Client: A tryptophan on a helix of my target, ATP synthase subunit s (mitochondrial, from Asterozoa), sits among several side chains of a 63-residue minibinder.

The target sequence is: MAAFLKRLFTEGKRTTHTGHWSYPTVRHLWGMLNAVFNKVDYARIKEIGPDQAAAEWLVRCGAAVKFKKVKDWDTDYNLLPRGPSGRFFIEEVDATDSCIMNIGFDYFIGLDHLRSLKLHHCTYLRDTCVSRLDILKDSLEEIQLSSCGDISDAGLVSLHKLHKLKHLFLCDLPAVKDIDSVLKTLGTALPSCEIRYLSLEGRKDLKKLGIDKEFFS

The starting binder is: MLFLELLKRILTPSNFEIFKPIGEEFKKKYPEITDKELIEEFYKEFGHPKYHRKTLKEFLKEQ

Predicted starting complex, target first:
Amino acid sequence: MAAFLKRLFTEGKRTTHTGHWSYPTVRHLWGMLNAVFNKVDYARIKEIGPDQAAAEWLVRCGAAVKFKKVKDWDTDYNLLPRGPSGRFFIEEVDATDSCIMNIGFDYFIGLDHLRSLKLHHCTYLRDTCVSRLDILKDSLEEIQLSSCGDISDAGLVSLHKLHKLKHLFLCDLPAVKDIDSVLKTLGTALPSCEIRYLSLEGRKDLKKLGIDKEFFS
Amino acid sequence: MLFLELLKRILTPSNFEIFKPIGEEFKKKYPEITDKELIEEFYKEFGHPKYHRKTLKEFLKEQ
């Protein structure tokens, strides 16, 4: 830690990028902070149970959770349900724009009711994260994986272990090289799963209606 | 430190104690970076107001 800060200071970055030096400097701080956001607290899991502990992790990272038999999504850390374990069960997770990362994925252990997981624009996700979703193989029925720039063919293929998966929605995955091969592999391994893929072109249509030109003219 | 007060509201107590000395050493090393600037950059990187306890504007009003 001290060596990291010293390197940023002694390399004279402030003199090279006077107007913008603070941005690279703070990026390294954010990496350390995100590791703290994602640090698994096993004592907390033992204290309040896996569902409530995972909800704390997910919401603190910017995700939303939906508990079984509860109509509203929980998005506010301080409004999360409290009390003894075994009363609240996570059924759905919307991790859109969240900072979840691999080191936090042990929080998924024991989420026996989690059936739907949306991973949209999760910039910290890597193939190793997707491969670890097999922790949820006995409950997970739906996955959306979209706009996650570092997920490759190998990450997607690792979903073959999720035999209860009924719906898989894939969209805007720029690191995937051969989507047709991936879809064939997953279709063979998961014959009961409806797999949908939406190309980048479908998303571009919303931007190409000339909104930028009309708004400023 | 206003930035550390923000993080204290977001992090668990144990996680805050892990980060606190890191944040304090950063602020000592770069005193020219204001808390306001740090909070604004934090929200650019992590800030999705619907998922955090309070928006940046709401937090600043309380301080």

How do the two meet?

Consultant: That tryptophan is the target's W30, which forms a hydrophobic face with L29, M32, L33, V36 and F37. The binder's first three helices cover this face, while helix 4 lies by target loop residues G62 and T75. All structures and effects here are computed, not measured, with each outcome drawn from a comparison of predicted interfaces. Every mutation is judged against the parent, the best design so far.

Client: What does L11K do, in the loop after helix 1?

Consultant: Predicted affinity decreases sharply. The binder's L11 rests against target V36 and F37, and with lysine there the complex has no reliable predicted arrangement. The likely cause is the cost of putting a charge against nonpolar side chains. Leucine stays.

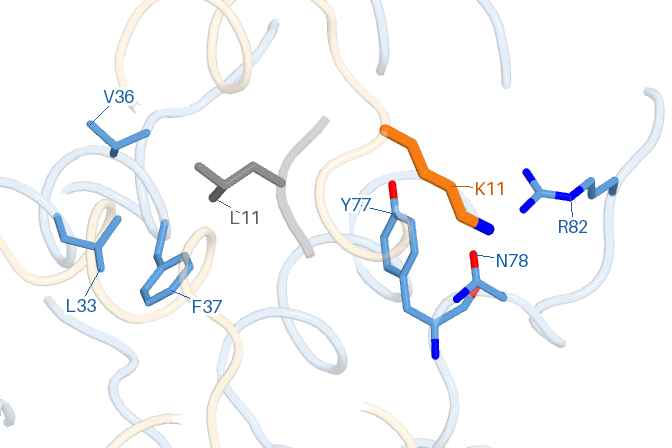
L11K laid onto the parent's pose, with the old side chain in gray, the new one in orange and target residues, including V36 and F37, in blue. Only one of the repeated predictions is pictured each time, with dashes for its possible hydrogen bonds; a bond that most other predictions lack is treated as absent in the text.

Client: And F26Y, in helix 2?

Consultant: Predicted affinity is about the same. Tyrosine keeps the ring's contacts with target T25 and L29 and adds a hydrogen bond to T25. That bond may only replace one with water, and the parent keeps F26.

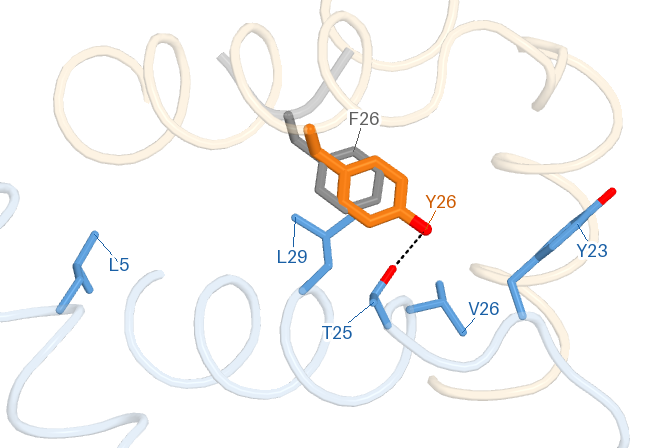
F26Y beside target T25, V26 and L29.

Client: What about K50R, in helix 4?

Consultant: Predicted affinity increases, and this becomes the parent. Lysine only grazes target T75. Arginine lies against it, hydrogen bonds to the backbone of G62 and T96, and forms a salt bridge with D94, plausibly because its broad charged tip can reach several partners at once. The binder also shifts, bringing its H52 onto target F37 and its L38 off W30, so the gain may not all be local.

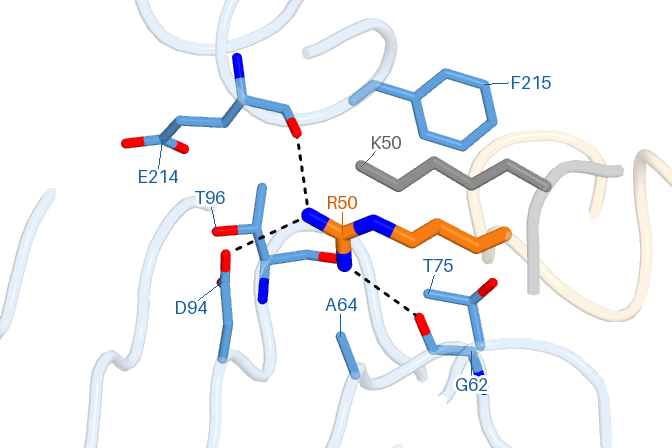
K50R among target G62, T75, D94 and T96.

Client: How does E41L, in helix 3, fare?

Consultant: It brings a large decrease in predicted affinity. In the parent, E41 leans on target W30; with leucine, no dependable binding mode emerges. Leucine might seem a natural partner for tryptophan, and the contacts don't explain the loss. Perhaps the position needs a polar tip facing water.

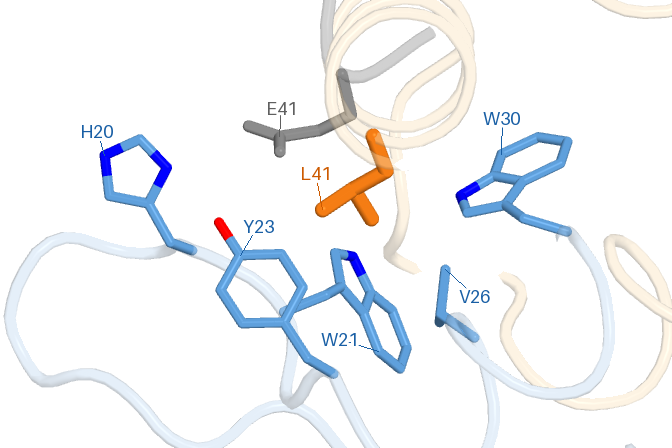
E41L near target W21 and W30.

Client: Further along that helix, what happens with F46M?

Consultant: Predicted affinity decreases steeply. The binder's F46 nestles among target W30, L33, N34, F37, C99 and Y124. Methionine retains only W30, N34 and F37, and the hydrogen bond from binder E45 to Y124 disappears. New contacts elsewhere, including a bond from binder T12 to target D41, don't compensate. A flexible chain probably fills this hollow less well than a flat ring.

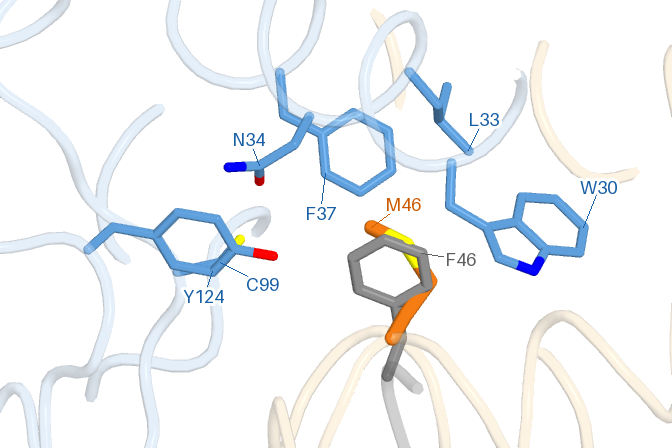
F46M with target W30, L33, N34, F37, C99 and Y124.

Client: And F46Y at the same position?

Consultant: Here too, predicted affinity decreases greatly. Tyrosine keeps most of the ring contacts and hydrogen bonds to target N34 and the backbone of W30. But the binder moves, its E45 loses Y124, and its H52 loses F37 and R60. Making room for the hydroxyl seems to cost more than the new bonds return, so F46 stays.

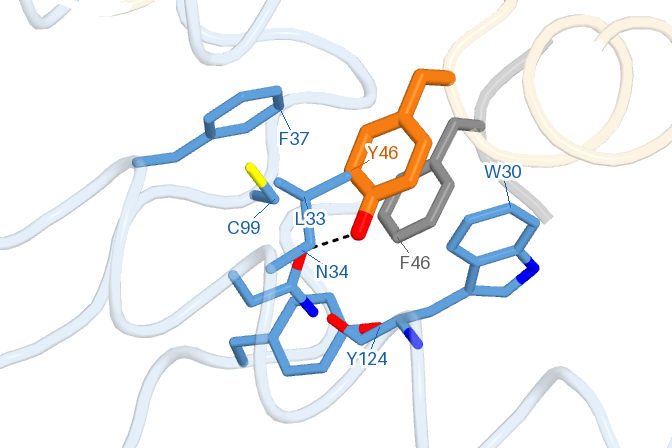
F46Y with target W30, N34, F37 and Y124.

Client: The next round is I22F, in helix 2. What comes of it?

Consultant: A large decrease in predicted affinity. Isoleucine touches target L5 and M32, whereas phenylalanine touches only M32. The bulkier ring appears to push the binder out of position: its I10 leaves F37, its R50 loses the salt bridge to D94, and its Y51 leaves Y77.

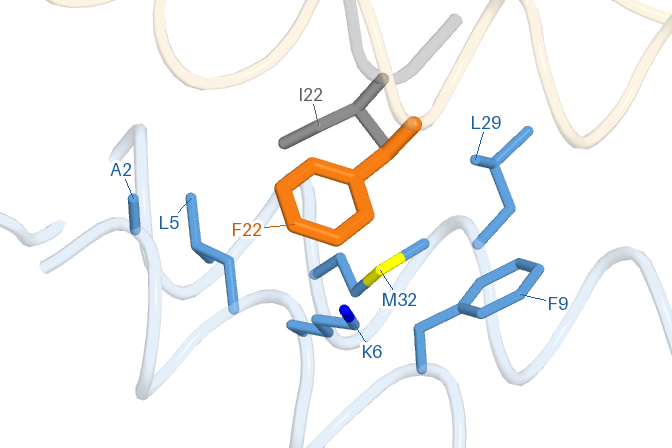
I22F near target L5, F9 and M32.

Client: What does I10T do in helix 1?

Consultant: Predicted affinity decreases. Threonine still meets target F37, as isoleucine does, but the binder settles differently, parting its F46 from Y124 and breaking the bridge from its R50 to D94. A smaller, more polar side chain is probably a poorer partner for the F37 ring.

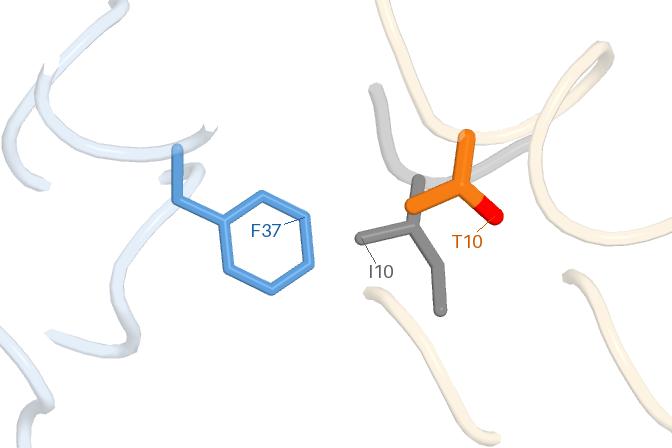
I10T beside target F37.

Client: And I10L?

Consultant: Predicted affinity increases substantially, making I10L/K50R the parent. Leucine keeps the contact with target F37, and its backbone gains a hydrogen bond to target R60. Unlike isoleucine and threonine, leucine doesn't branch next to the backbone, which generally suits a helix and may let it sit better against the ring.

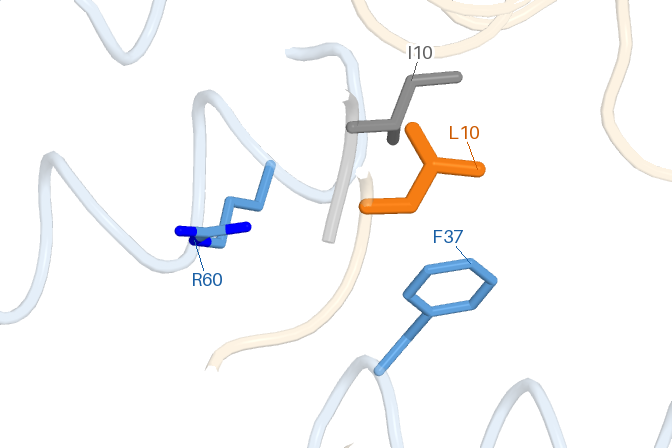
I10L with target F37 and R60.

Client: How about P49A, in the loop before helix 4?

Consultant: This mutation increases predicted affinity and is carried forward. Both proline and alanine merely brush the target around C61, G62 and D97. Binder R50 now also rests on G62, while F46 loses target L33 and H52 loses its bond to the R60 backbone. These contacts offer no clear explanation, though removing proline's rigid ring may help the neighbouring arginine settle.

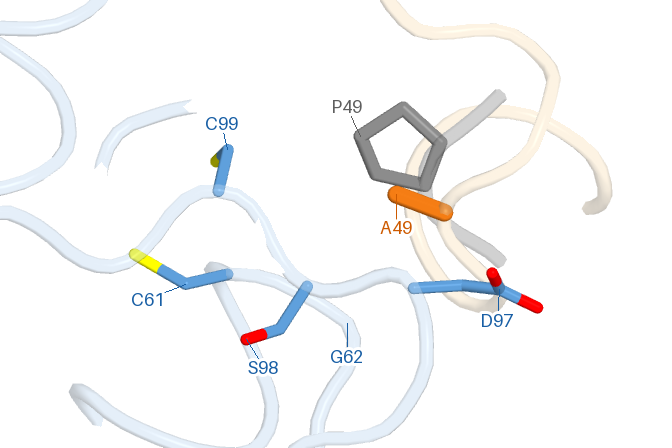
P49A near target C61, G62 and D97.

Client: What follows from T55V, in helix 4?

Consultant: Predicted affinity is essentially unchanged. Neither side chain makes lasting contact with the target, so swapping a hydroxyl for a methyl presumably has little to act on. T55 remains.

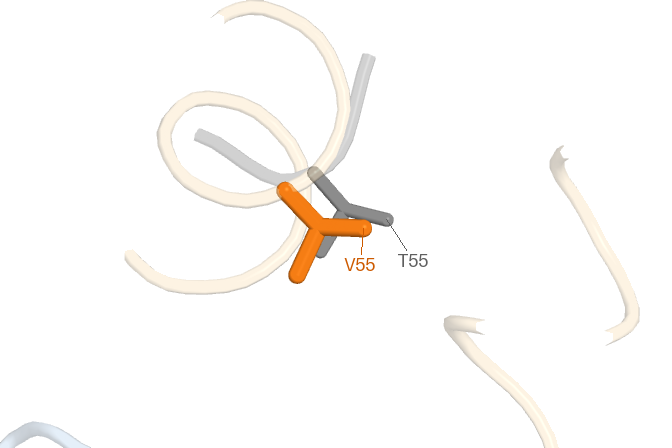
T55V, with no target residue close enough to draw.

Client: And N15T, in helix 2?

Consultant: Predicted affinity holds level. Threonine stays against target V36 but lacks asparagine's hydrogen bond to its backbone, while binder E37 picks up target W21. Either that bond is worth little or the new contact offsets it. The parent keeps N15.

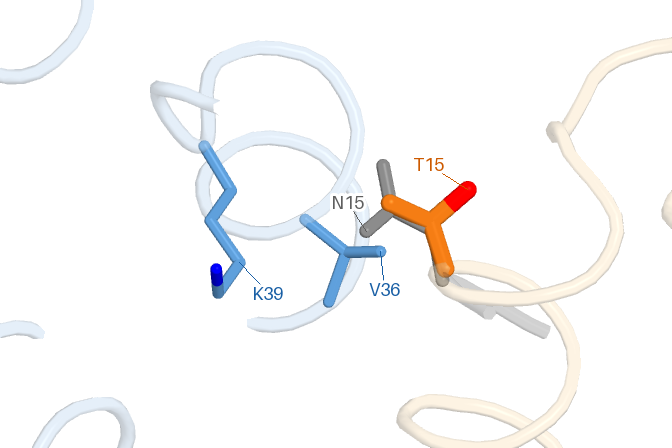
N15T beside target V36 and K39.

Client: Back at position 22, what does I22V do?

Consultant: There is no appreciable change in predicted affinity, so I22 stays. In this parent, isoleucine reaches target L5, F9 and M32. Valine reaches only M32, the binder shifts, and its E37 meets W21. Phenylalanine also keeps only M32, which suggests that its penalty comes from bulk more than from lost contact.

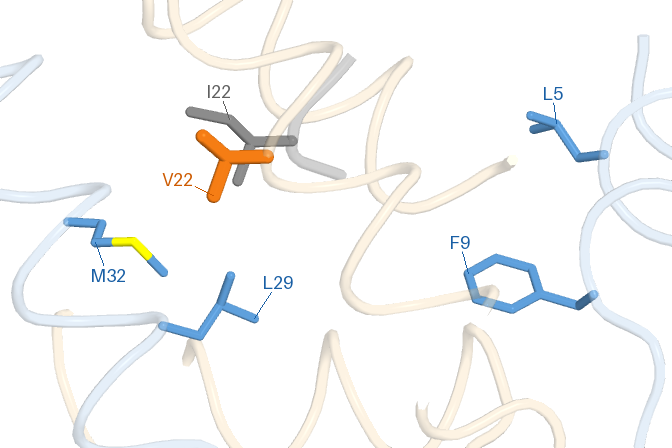
I22V near target L5, F9 and M32.

Client: What if position 50 returns to lysine, with R50K?

Consultant: Predicted affinity stays about where it is. Lysine gives up arginine's hold on target G62, T75, D94 and T96, and binder H52 leaves F37. However, binder L11 and F46 gain target L33, and A49 gains G62, which may compensate. Arginine stays, but its earlier advantage seems to depend on the surrounding sequence, which now includes I10L/P49A.

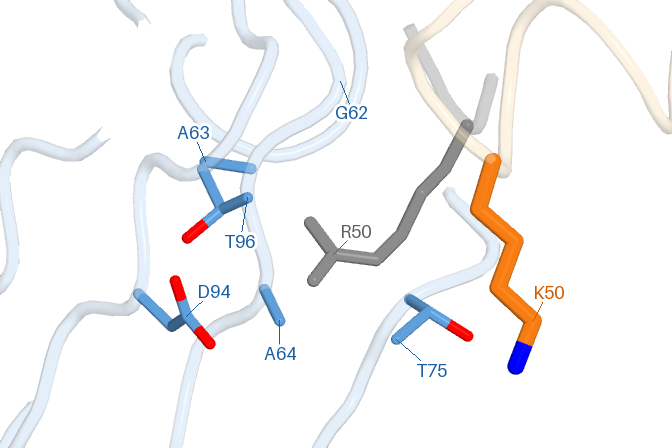
R50K among target G62, T75, D94 and T96.

Client: How does F42K, in helix 3, turn out?

Consultant: Predicted affinity decreases drastically. The binder's F42 spans target W30, L33 and F37, and the lysine variant cannot be placed on the target with confidence. As with L11K, a charge on the hydrophobic face is the probable cause, here along with the loss of a large ring.

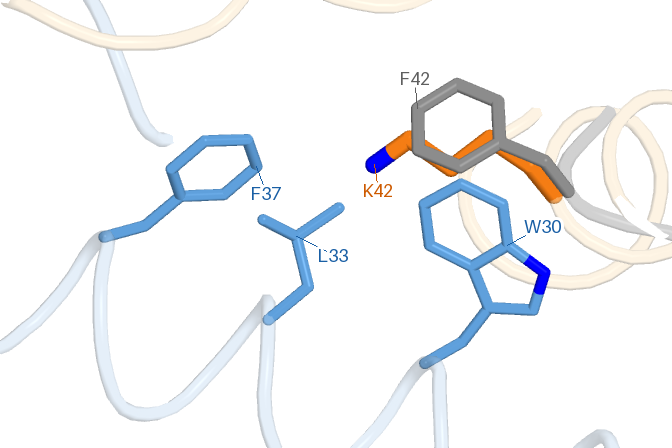
F42K with target W30, L33 and F37.

Client: And R50L?

Consultant: The decrease in predicted affinity is large. Leucine lies against target T75 and D76, without arginine's hydrogen bonds or salt bridge, and the binder shifts. Lysine lacks those bonds too at no clear cost, so their loss alone is not the explanation. More likely, the acidic surroundings of target D76 and D94 favor a positive side chain over a greasy one.

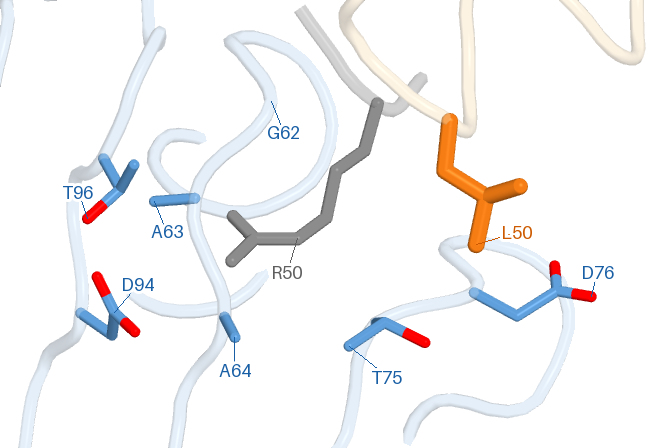
R50L among target T75, D76 and D94.

Client: Which design comes out best overall?

Consultant: I10L/P49A/K50R, which has a confidently modelled interface and a large increase in predicted affinity over the start.

Its sequence is: MLFLELLKRLLTPSNFEIFKPIGEEFKKKYPEITDKELIEEFYKEFGHARYHRKTLKEFLKEQ

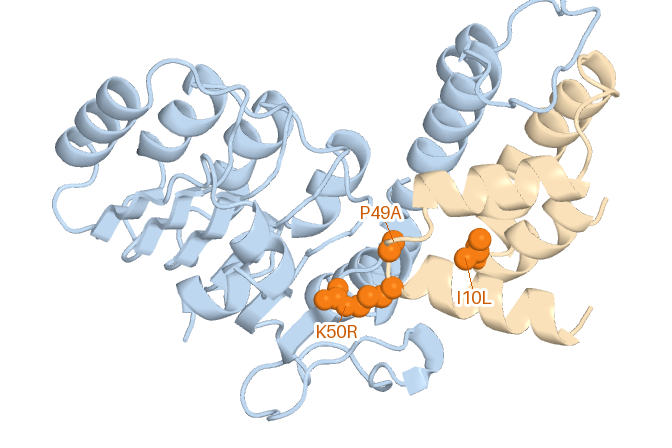
The final complex, with the target in pale blue, the binder in pale orange and the I10L/P49A/K50R side chains as orange spheres.

Client: So what does this target want from a binder?

Consultant: The predictions favor nonpolar cover for target W30, L33, V36 and F37, with leucine at binder positions 10 and 11 and phenylalanine at 42 and 46. Alongside that core, they prefer glutamate to leucine at 41, a modest aliphatic side chain at 22, and alanine to proline at 49. Position 50, near target D94, does best with a positive charge, whether arginine or, in the final background, lysine. Positions 15, 26 and 55 tolerate the conservative swaps tried.

They disfavor lysine at 11 or 42, threonine at 10, a bulky ring at 22, leucine at 50, and even methionine or tyrosine at 46. An added hydrogen bond is no guarantee of higher predicted affinity, especially when the rest of the interface moves with it.